Engineer: The target is an SRPBCC domain-containing protein.

Target sequence: MPTITAEIIINGKPEKVREHFLKLENHSNWNPFFTKVSMYKKKDATATEVQPGDRLEIEMKPEGWSSSTMMYPRVLANTVTEFVWKGDLIFSWIFSGTHSFVFMPQANDEGKIAYTRLVQSETFSGVLVPLLTWMGLFSSTEKSFHALNEALKEQVEQLE

Starting binder: EFSEEILEFLEFFLNELERVYEYAEEYAKENPDESDQAKSFLNFLEIMMEFVREQKKKYKKRAR

Backbone model:
Amino acid sequence: MPTITAEIIINGKPEKVREHFLKLENHSNWNPFFTKVSMYKKKDATATEVQPGDRLEIEMKPEGWSSSTMMYPRVLANTVTEFVWKGDLIFSWIFSGTHSFVFMPQANDEGKIAYTRLVQSETFSGVLVPLLTWMGLFSSTEKSFHALNEALKEQVEQLE
Amino acid sequence: EFSEEILEFLEFFLNELERVYEYAEEYAKENPDESDQAKSFLNFLEIMMEFVREQKKKYKKRAR
Repeated sequence: MPTITAEIIINGKPEKVREHFLKLENHSNWNPFFTKVSMYKKKDATATEVQPGDRLEIEMKPEGWSSSTMMYPRVLANTVTEFVWKGDLIFSWIFSGTHSFVFMPQANDEGKIAYTRLVQSETFSGVLVPLLTWMGLFSSTEKSFHALNEALKEQVEQLE
Repeated sequence: EFSEEILEFLEFFLNELERVYEYAEEYAKENPDESDQAKSFLNFLEIMMEFVREQKKKYKKRAR
């Protein structure tokens, strides 16, 4: 069960970083990894926040790949500290990924919470893992996690 | 040696992916509520099968 983790320090409070990330429709403007993010088949999307049990429609383009793929993960958690989803290729035994974003508060030199330690990770399972490893998916995904983290940092820090 | 064993494995694996592709097509017909997910899986299977075909070409070149 491979796990990929990437982290970054963002000059912005955790709630600000999380709030920006959860503006789902904006991902197509800044996110090099998830080129489209929206609520899946939720006709009245006036809810201010995605909830556990909701499904997302995500267009994903791993670093170095010529094509994108669509996925429809189900949100497992959306709290002040973490946003988690799980995506299966039809069945979890074929291929499954549990993707998490943790917005950890971090104090500045004066002891005040001013930074976010963003930890993006994903754990993969299923019978396709060996093939996808050979195809370089997890290496490409790791690079994409870092690119996403850098892009989010730029977005948040530019807002000031 | 290793190239020949790898070529046999790749041929077997490609055949199994093609069978999974056929099952996924049937799944999509039987589960219209999951048709978007099934289409995504079929597309991903096509990418995987193309990768395997490319590896077969690569290893045939080495096995000469």

Analyst: Every structure and binding effect here is computed rather than measured, however plausible it looks.

Engineer: Would D36→Y with S40→Y be a gain or a loss for binding?

Analyst: A large predicted loss. In the parent's second helix, D36 hydrogen-bonds to target Y40 and rests against target Y72, while S40 hydrogen-bonds to the backbone of target M70. The variant has no reliable placement; the rings may crowd this patch.

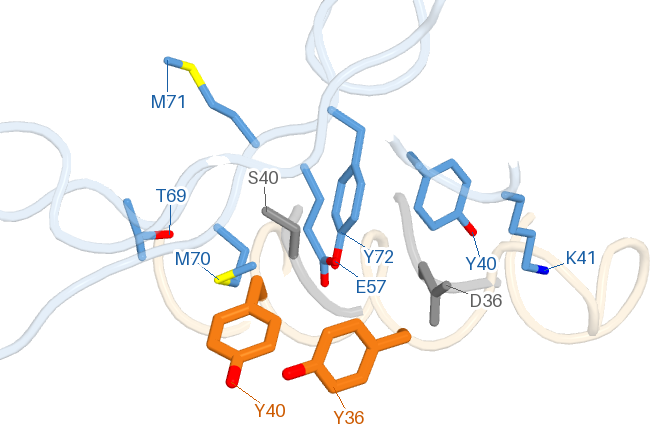
D36→Y and S40→Y near target Y40, M70 and Y72, with old side chains gray, new ones orange and target residues blue. Here and below, any dashes link polar atoms that lie close in one sampled model; the discussion ignores those that don't recur across predictions.

Engineer: Does A38→L with S40→I make a better binder?

Analyst: No, a far worse one by prediction, with no dependable pose. A38 only grazes target I90, and isoleucine cannot reproduce serine's hydrogen bond. Either substitution could be responsible.

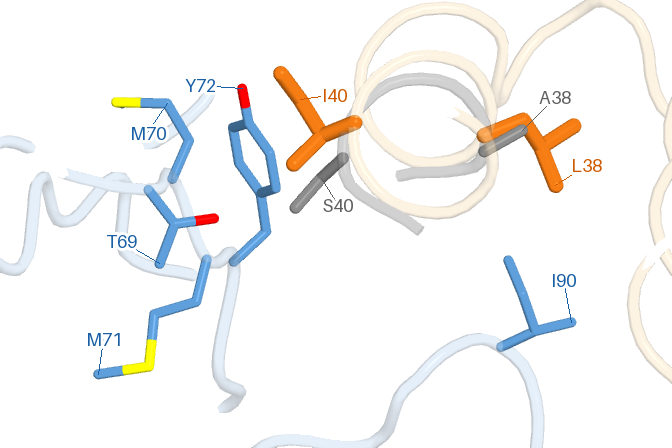
A38→L and S40→I near target M70, Y72 and I90.

Engineer: Which binds more tightly, D36→Y alone or the parent?

Analyst: The parent, by a wide predicted margin. This substitution suffices to leave the pose uncertain, perhaps because a rigid ring fits poorly against target Y40 and Y72.

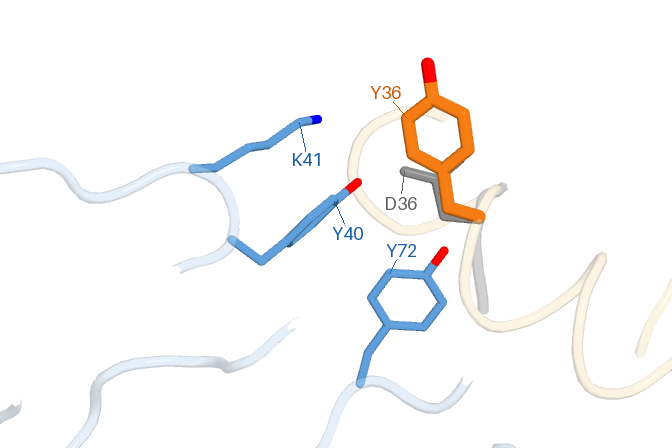
D36→Y beside target Y40, K41 and Y72.

Engineer: Is D36→I with S40→Y a gain or a loss?

Analyst: A large computed loss, again without a trustworthy pose. Small polar side chains that hydrogen-bond to target Y40 and M70 give way to greasier, bulkier ones.

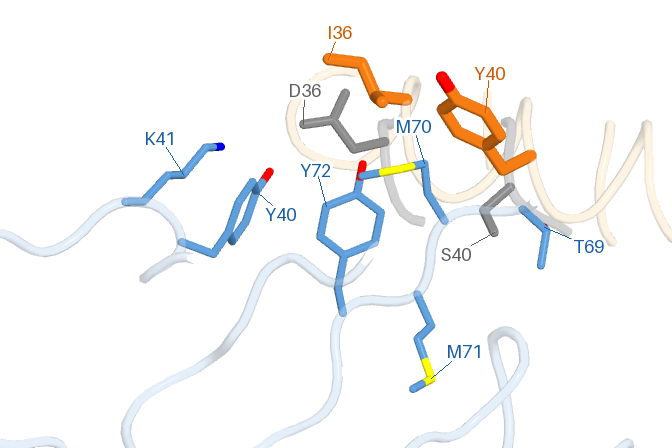
D36→I and S40→Y near target Y40, M70 and Y72.

Engineer: Does Q37→F improve the binder?

Analyst: No, it is predicted to be worse. Q37, in the second helix, lies against target Y72. Phenylalanine might seem a natural partner for that ring, but no convincing pose emerges.

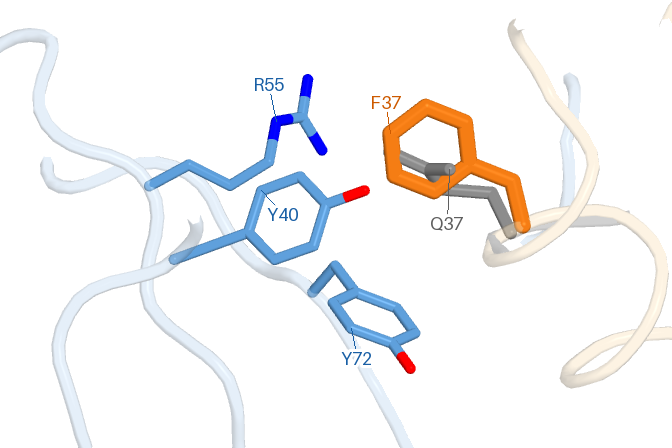
Q37→F beside target R55 and Y72.

Engineer: Which binds more tightly, Q37→W or the parent?

Analyst: The parent is expected to. This variant's placement is also uncertain, suggesting that the spot beside target Y72 suits flexible, polar glutamine better than a ring.

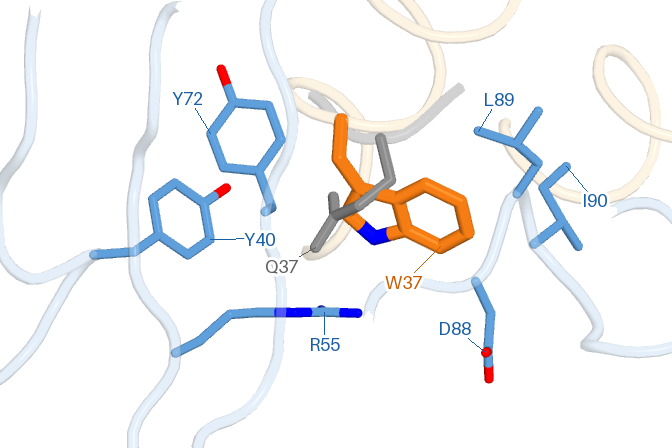
Q37→W near target R55, Y72 and I90.

Engineer: Would N43→L with F51→I gain or lose?

Analyst: Lose, in the prediction, with no firm pose. N43 merely brushes target S68 and T69, whereas F51, further along the second helix, covers target L131, W134 and M135. Shrinking that hydrophobic contact may be the cost, though it isn't isolated.

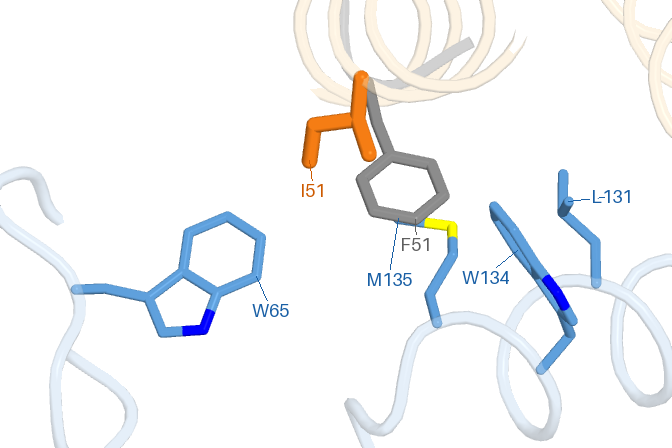
F51→I beside target L131, W134 and M135.

Engineer: Does V20→L with D33→E make a better binder?

Analyst: Yes, by prediction, and this becomes the parent. In the first helix, V20 has no stable contact, while the longer leucine just reaches target W93 and L128. Loop position 33 skims target K41 either way, and binder V52 now meets target L131. Better hydrophobic filling may help, but the substitutions share the credit.

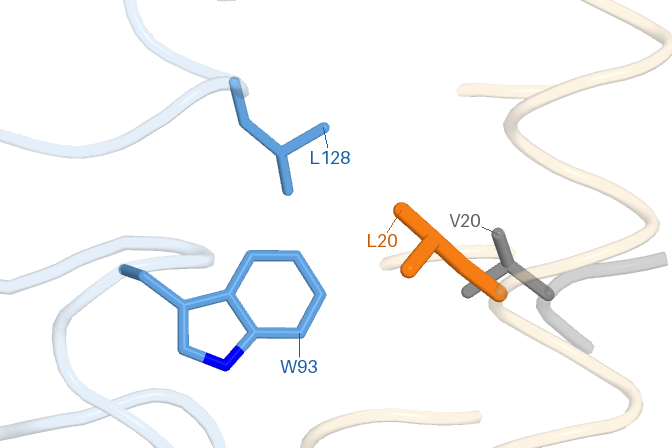
V20→L near target W93 and L128.

Engineer: Which binds more tightly, F44→M or the new parent?

Analyst: Neither; they look equivalent in the model. F44, midway along the second helix, nestles against target W65, L89 and L132, while methionine only grazes target T69 and L89. The contacts don't explain this tolerance.

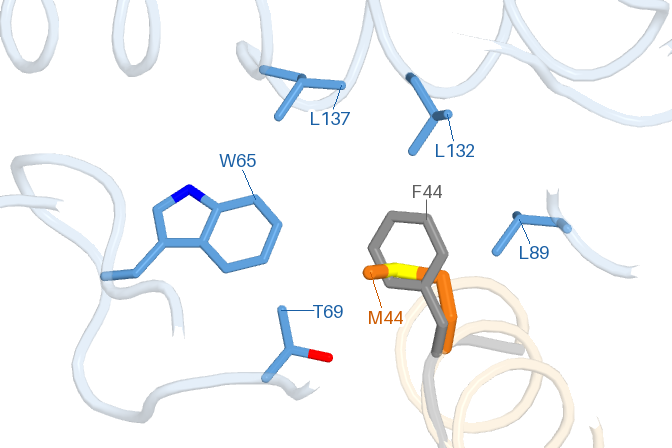
F44→M near target W65, T69, L89 and L132.

Engineer: Would E34→W with Q37→D be a gain or a loss?

Analyst: A predicted loss. Loop residue E34 forms a salt bridge with target R55, which tryptophan hardly touches. D37 takes over that bridge but gives up glutamine's packing against target Y72. Relocating the charge apparently doesn't compensate.

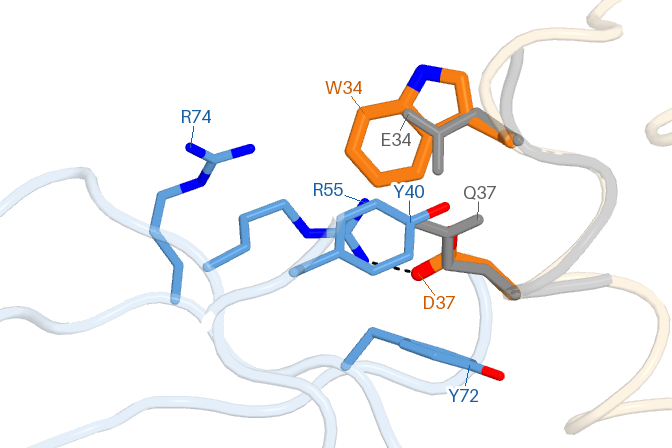
E34→W and Q37→D near target R55, Y72 and R74.

Engineer: Does F41→Y with M48→N improve things?

Analyst: No, it's computed to be no different. In the second helix, Y41 keeps target L89 and I90 but loses I94. M48 spans target L128, L131, L132 and M135, whereas polar asparagine retains only L131. Binder L20 picks up target I94 and binder F44 gains target F95, possibly offsetting losses. The parent stays.

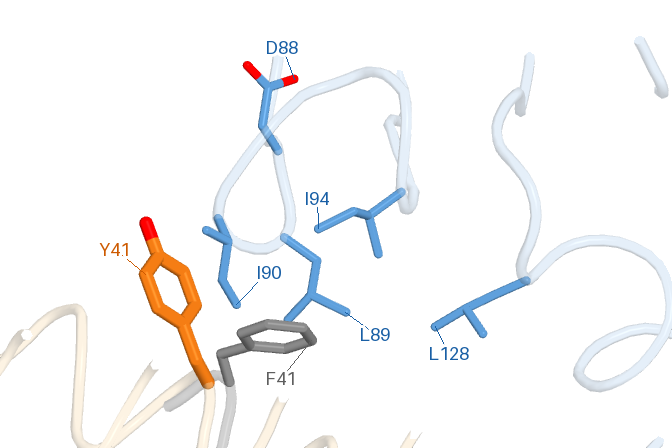
F41→Y beside target L89, I90 and I94.

Engineer: Which binds more tightly, L20→W with Q37→Y or the parent?

Analyst: The parent, the prediction says. Yet W20 turns a glancing contact into packing against target V127 and L128, and Y37 adds hydrogen bonds to target R55 and the Y72 backbone. These contacts don't account for the drop.

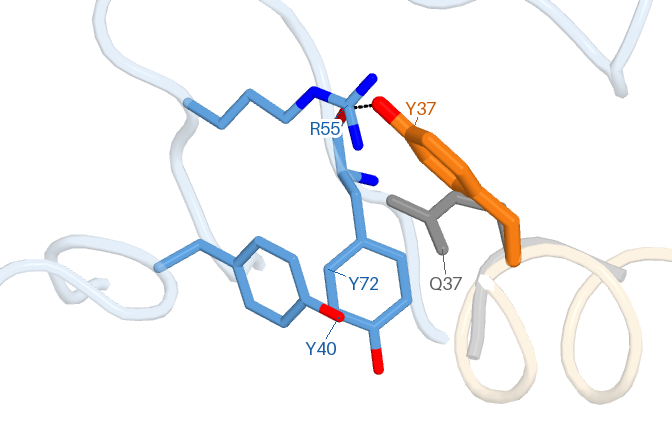
Q37→Y beside target R55 and Y72.

Engineer: Is Y27→F with S40→R a gain or a loss?

Analyst: A large predicted loss, with no credible pose. Y27, in the first helix, sits against target I90 and F91, and loses only its hydroxyl. I suspect arginine's bulk beside target M70, since every enlargement of S40 so far fares badly, though always with another substitution.

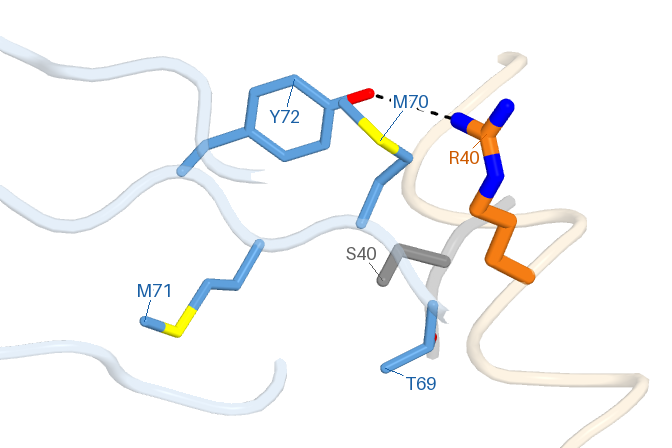
S40→R beside target T69, M70 and Y72.

Engineer: Does E16→L make a better binder?

Analyst: Yes, a far better one by prediction, and it becomes the parent. E16, in the first helix, has no lasting contact; leucine lightly touches target V127 and L128. Binder I6 and F9 also gain target W134, with F9 reaching target P130. Removing a charge beside this hydrophobic patch plausibly lets the helix settle against it.

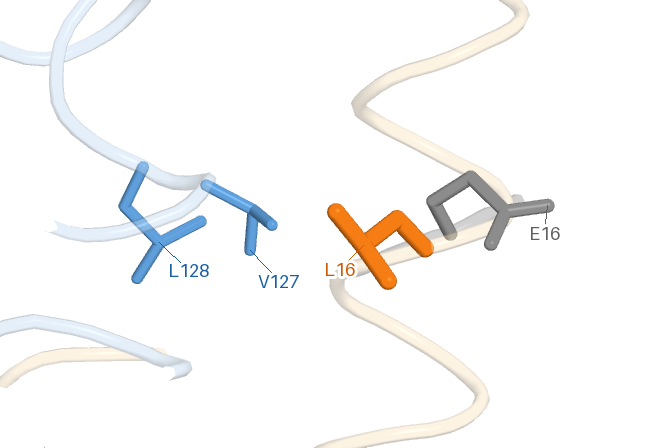
E16→L near target V127 and L128.

Engineer: Which binds more tightly, L17→Y or this parent?

Analyst: The parent, by a large computed margin. L17 rests on target L131, and tyrosine adds target L128. However, binder I6, F9 and F13 lose target W134, P130 and L128, respectively. The ring may wedge the first helix away.

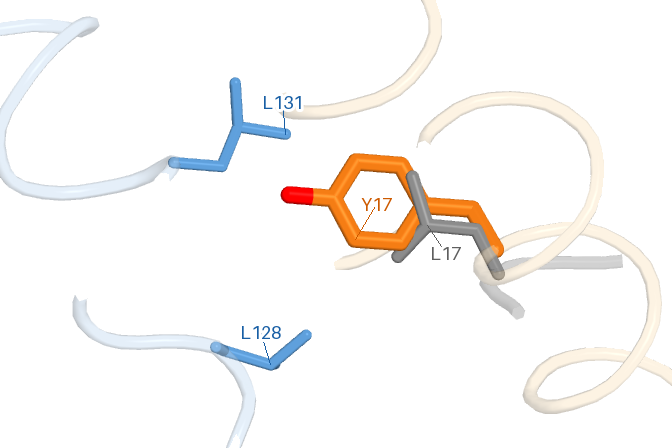
L17→Y beside target L128 and L131.

Engineer: Would A24→V with Q37→E be a gain or a loss?

Analyst: A predicted gain, and both carry forward. In the first helix, valine reaches target I90, where alanine has no steady contact. E37 forms a salt bridge with target R55 while keeping target Y72, which the shorter aspartate loses. Nearby packing also shifts, and neither substitution can claim the gain alone.

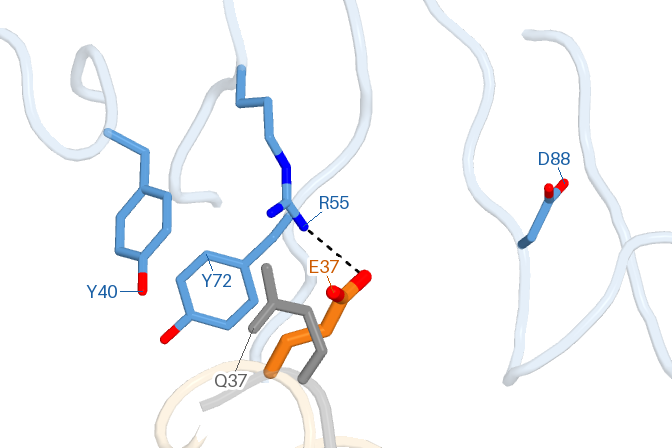
Q37→E beside target R55 and Y72.

Engineer: Does D36→R improve the binder?

Analyst: No, it's expected to bind about the same, so D36 stays. Arginine loses the hydrogen bond to target Y40 but still packs against target Y40 and Y72, and forms a salt bridge with target E57. Binder E33 loses its backbone hydrogen bond to target K41. A flexible, charged side chain apparently breaks even here.

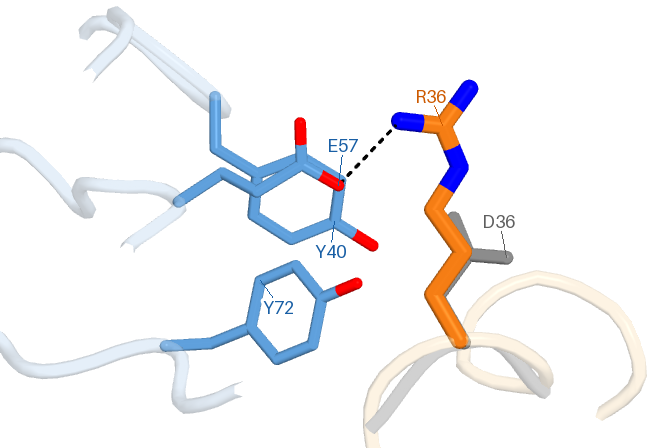
D36→R near target Y40, E57 and Y72.

Engineer: Which binds more tightly, L16→F with E37→H or the parent?

Analyst: The parent, as modelled. F16 presses on target V127, but binder F9 and L17 lose contacts with the hydrophobic patch. H37 reaches target I90 and the D88 backbone, yet trades the salt bridge with target R55 for a hydrogen bond. Either change could hurt.

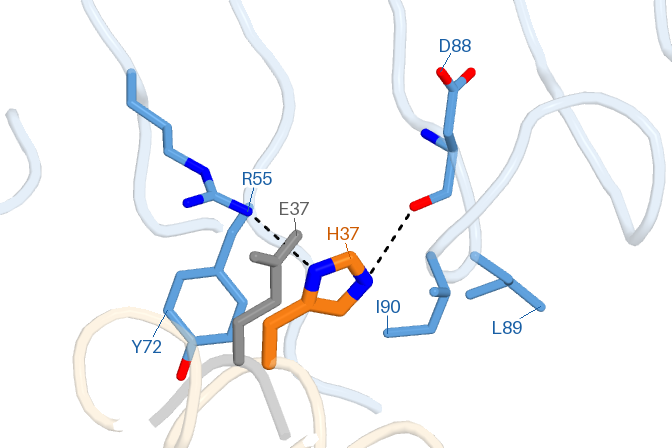
E37→H near target R55, Y72, D88 and I90.

Engineer: Would Y23→R with F51→M be a gain or a loss?

Analyst: A large predicted loss, without a reliable pose. Y23, in the first helix, covers target I90 and F91, while F51 covers target L131, W134 and M135. Both hydrophobic patches lose an aromatic partner, so the blame can't be divided.

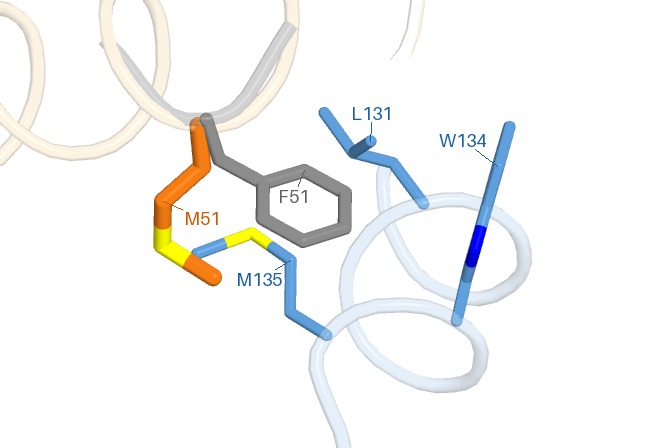
F51→M near target L131, W134 and M135, with the variant laid onto the parent's pose.

Engineer: Which design is best overall?

Analyst: The one carrying E16→L, V20→L, A24→V, D33→E and Q37→E. It is predicted to bind far better than the start, with a confidently modelled interface.

Final binder: EFSEEILEFLEFFLNLLERLYEYVEEYAKENPEESDEAKSFLNFLEIMMEFVREQKKKYKKRAR

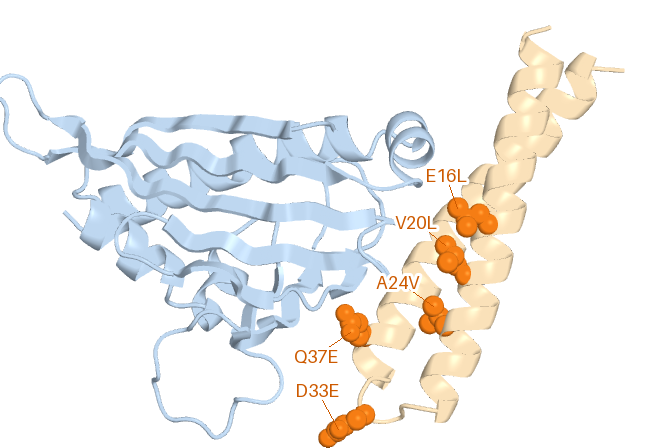
The final complex, with the target pale blue, the binder pale orange and side chains differing from the start as orange spheres.

Engineer: What does this target want from a binder?

Analyst: The predictions favor broad hydrophobic coverage. Binder F9, L10, F13, L17, M48 and F51 cover the target's helical stretch from L128 to M135, while L20, Y23, V24, F41 and F44 cover the patch around target L89 and I90. Moderate aliphatic side chains look best at binder positions 16, 17, 20 and 24, most clearly leucine at 16. Aromatics look worth keeping at 23 and 51, though that evidence comes from paired substitutions. Positions 41, 44 and 48 tolerate some change.

At the polar edge, the predictions favor glutamates at binder positions 34 and 37 facing target R55, aspartate or arginine at 36, and a small serine at 40. They argue against rings at 17, 36 and 37, and probably against bulk at 40. An added contact is a poor bargain when neighboring residues lose theirs.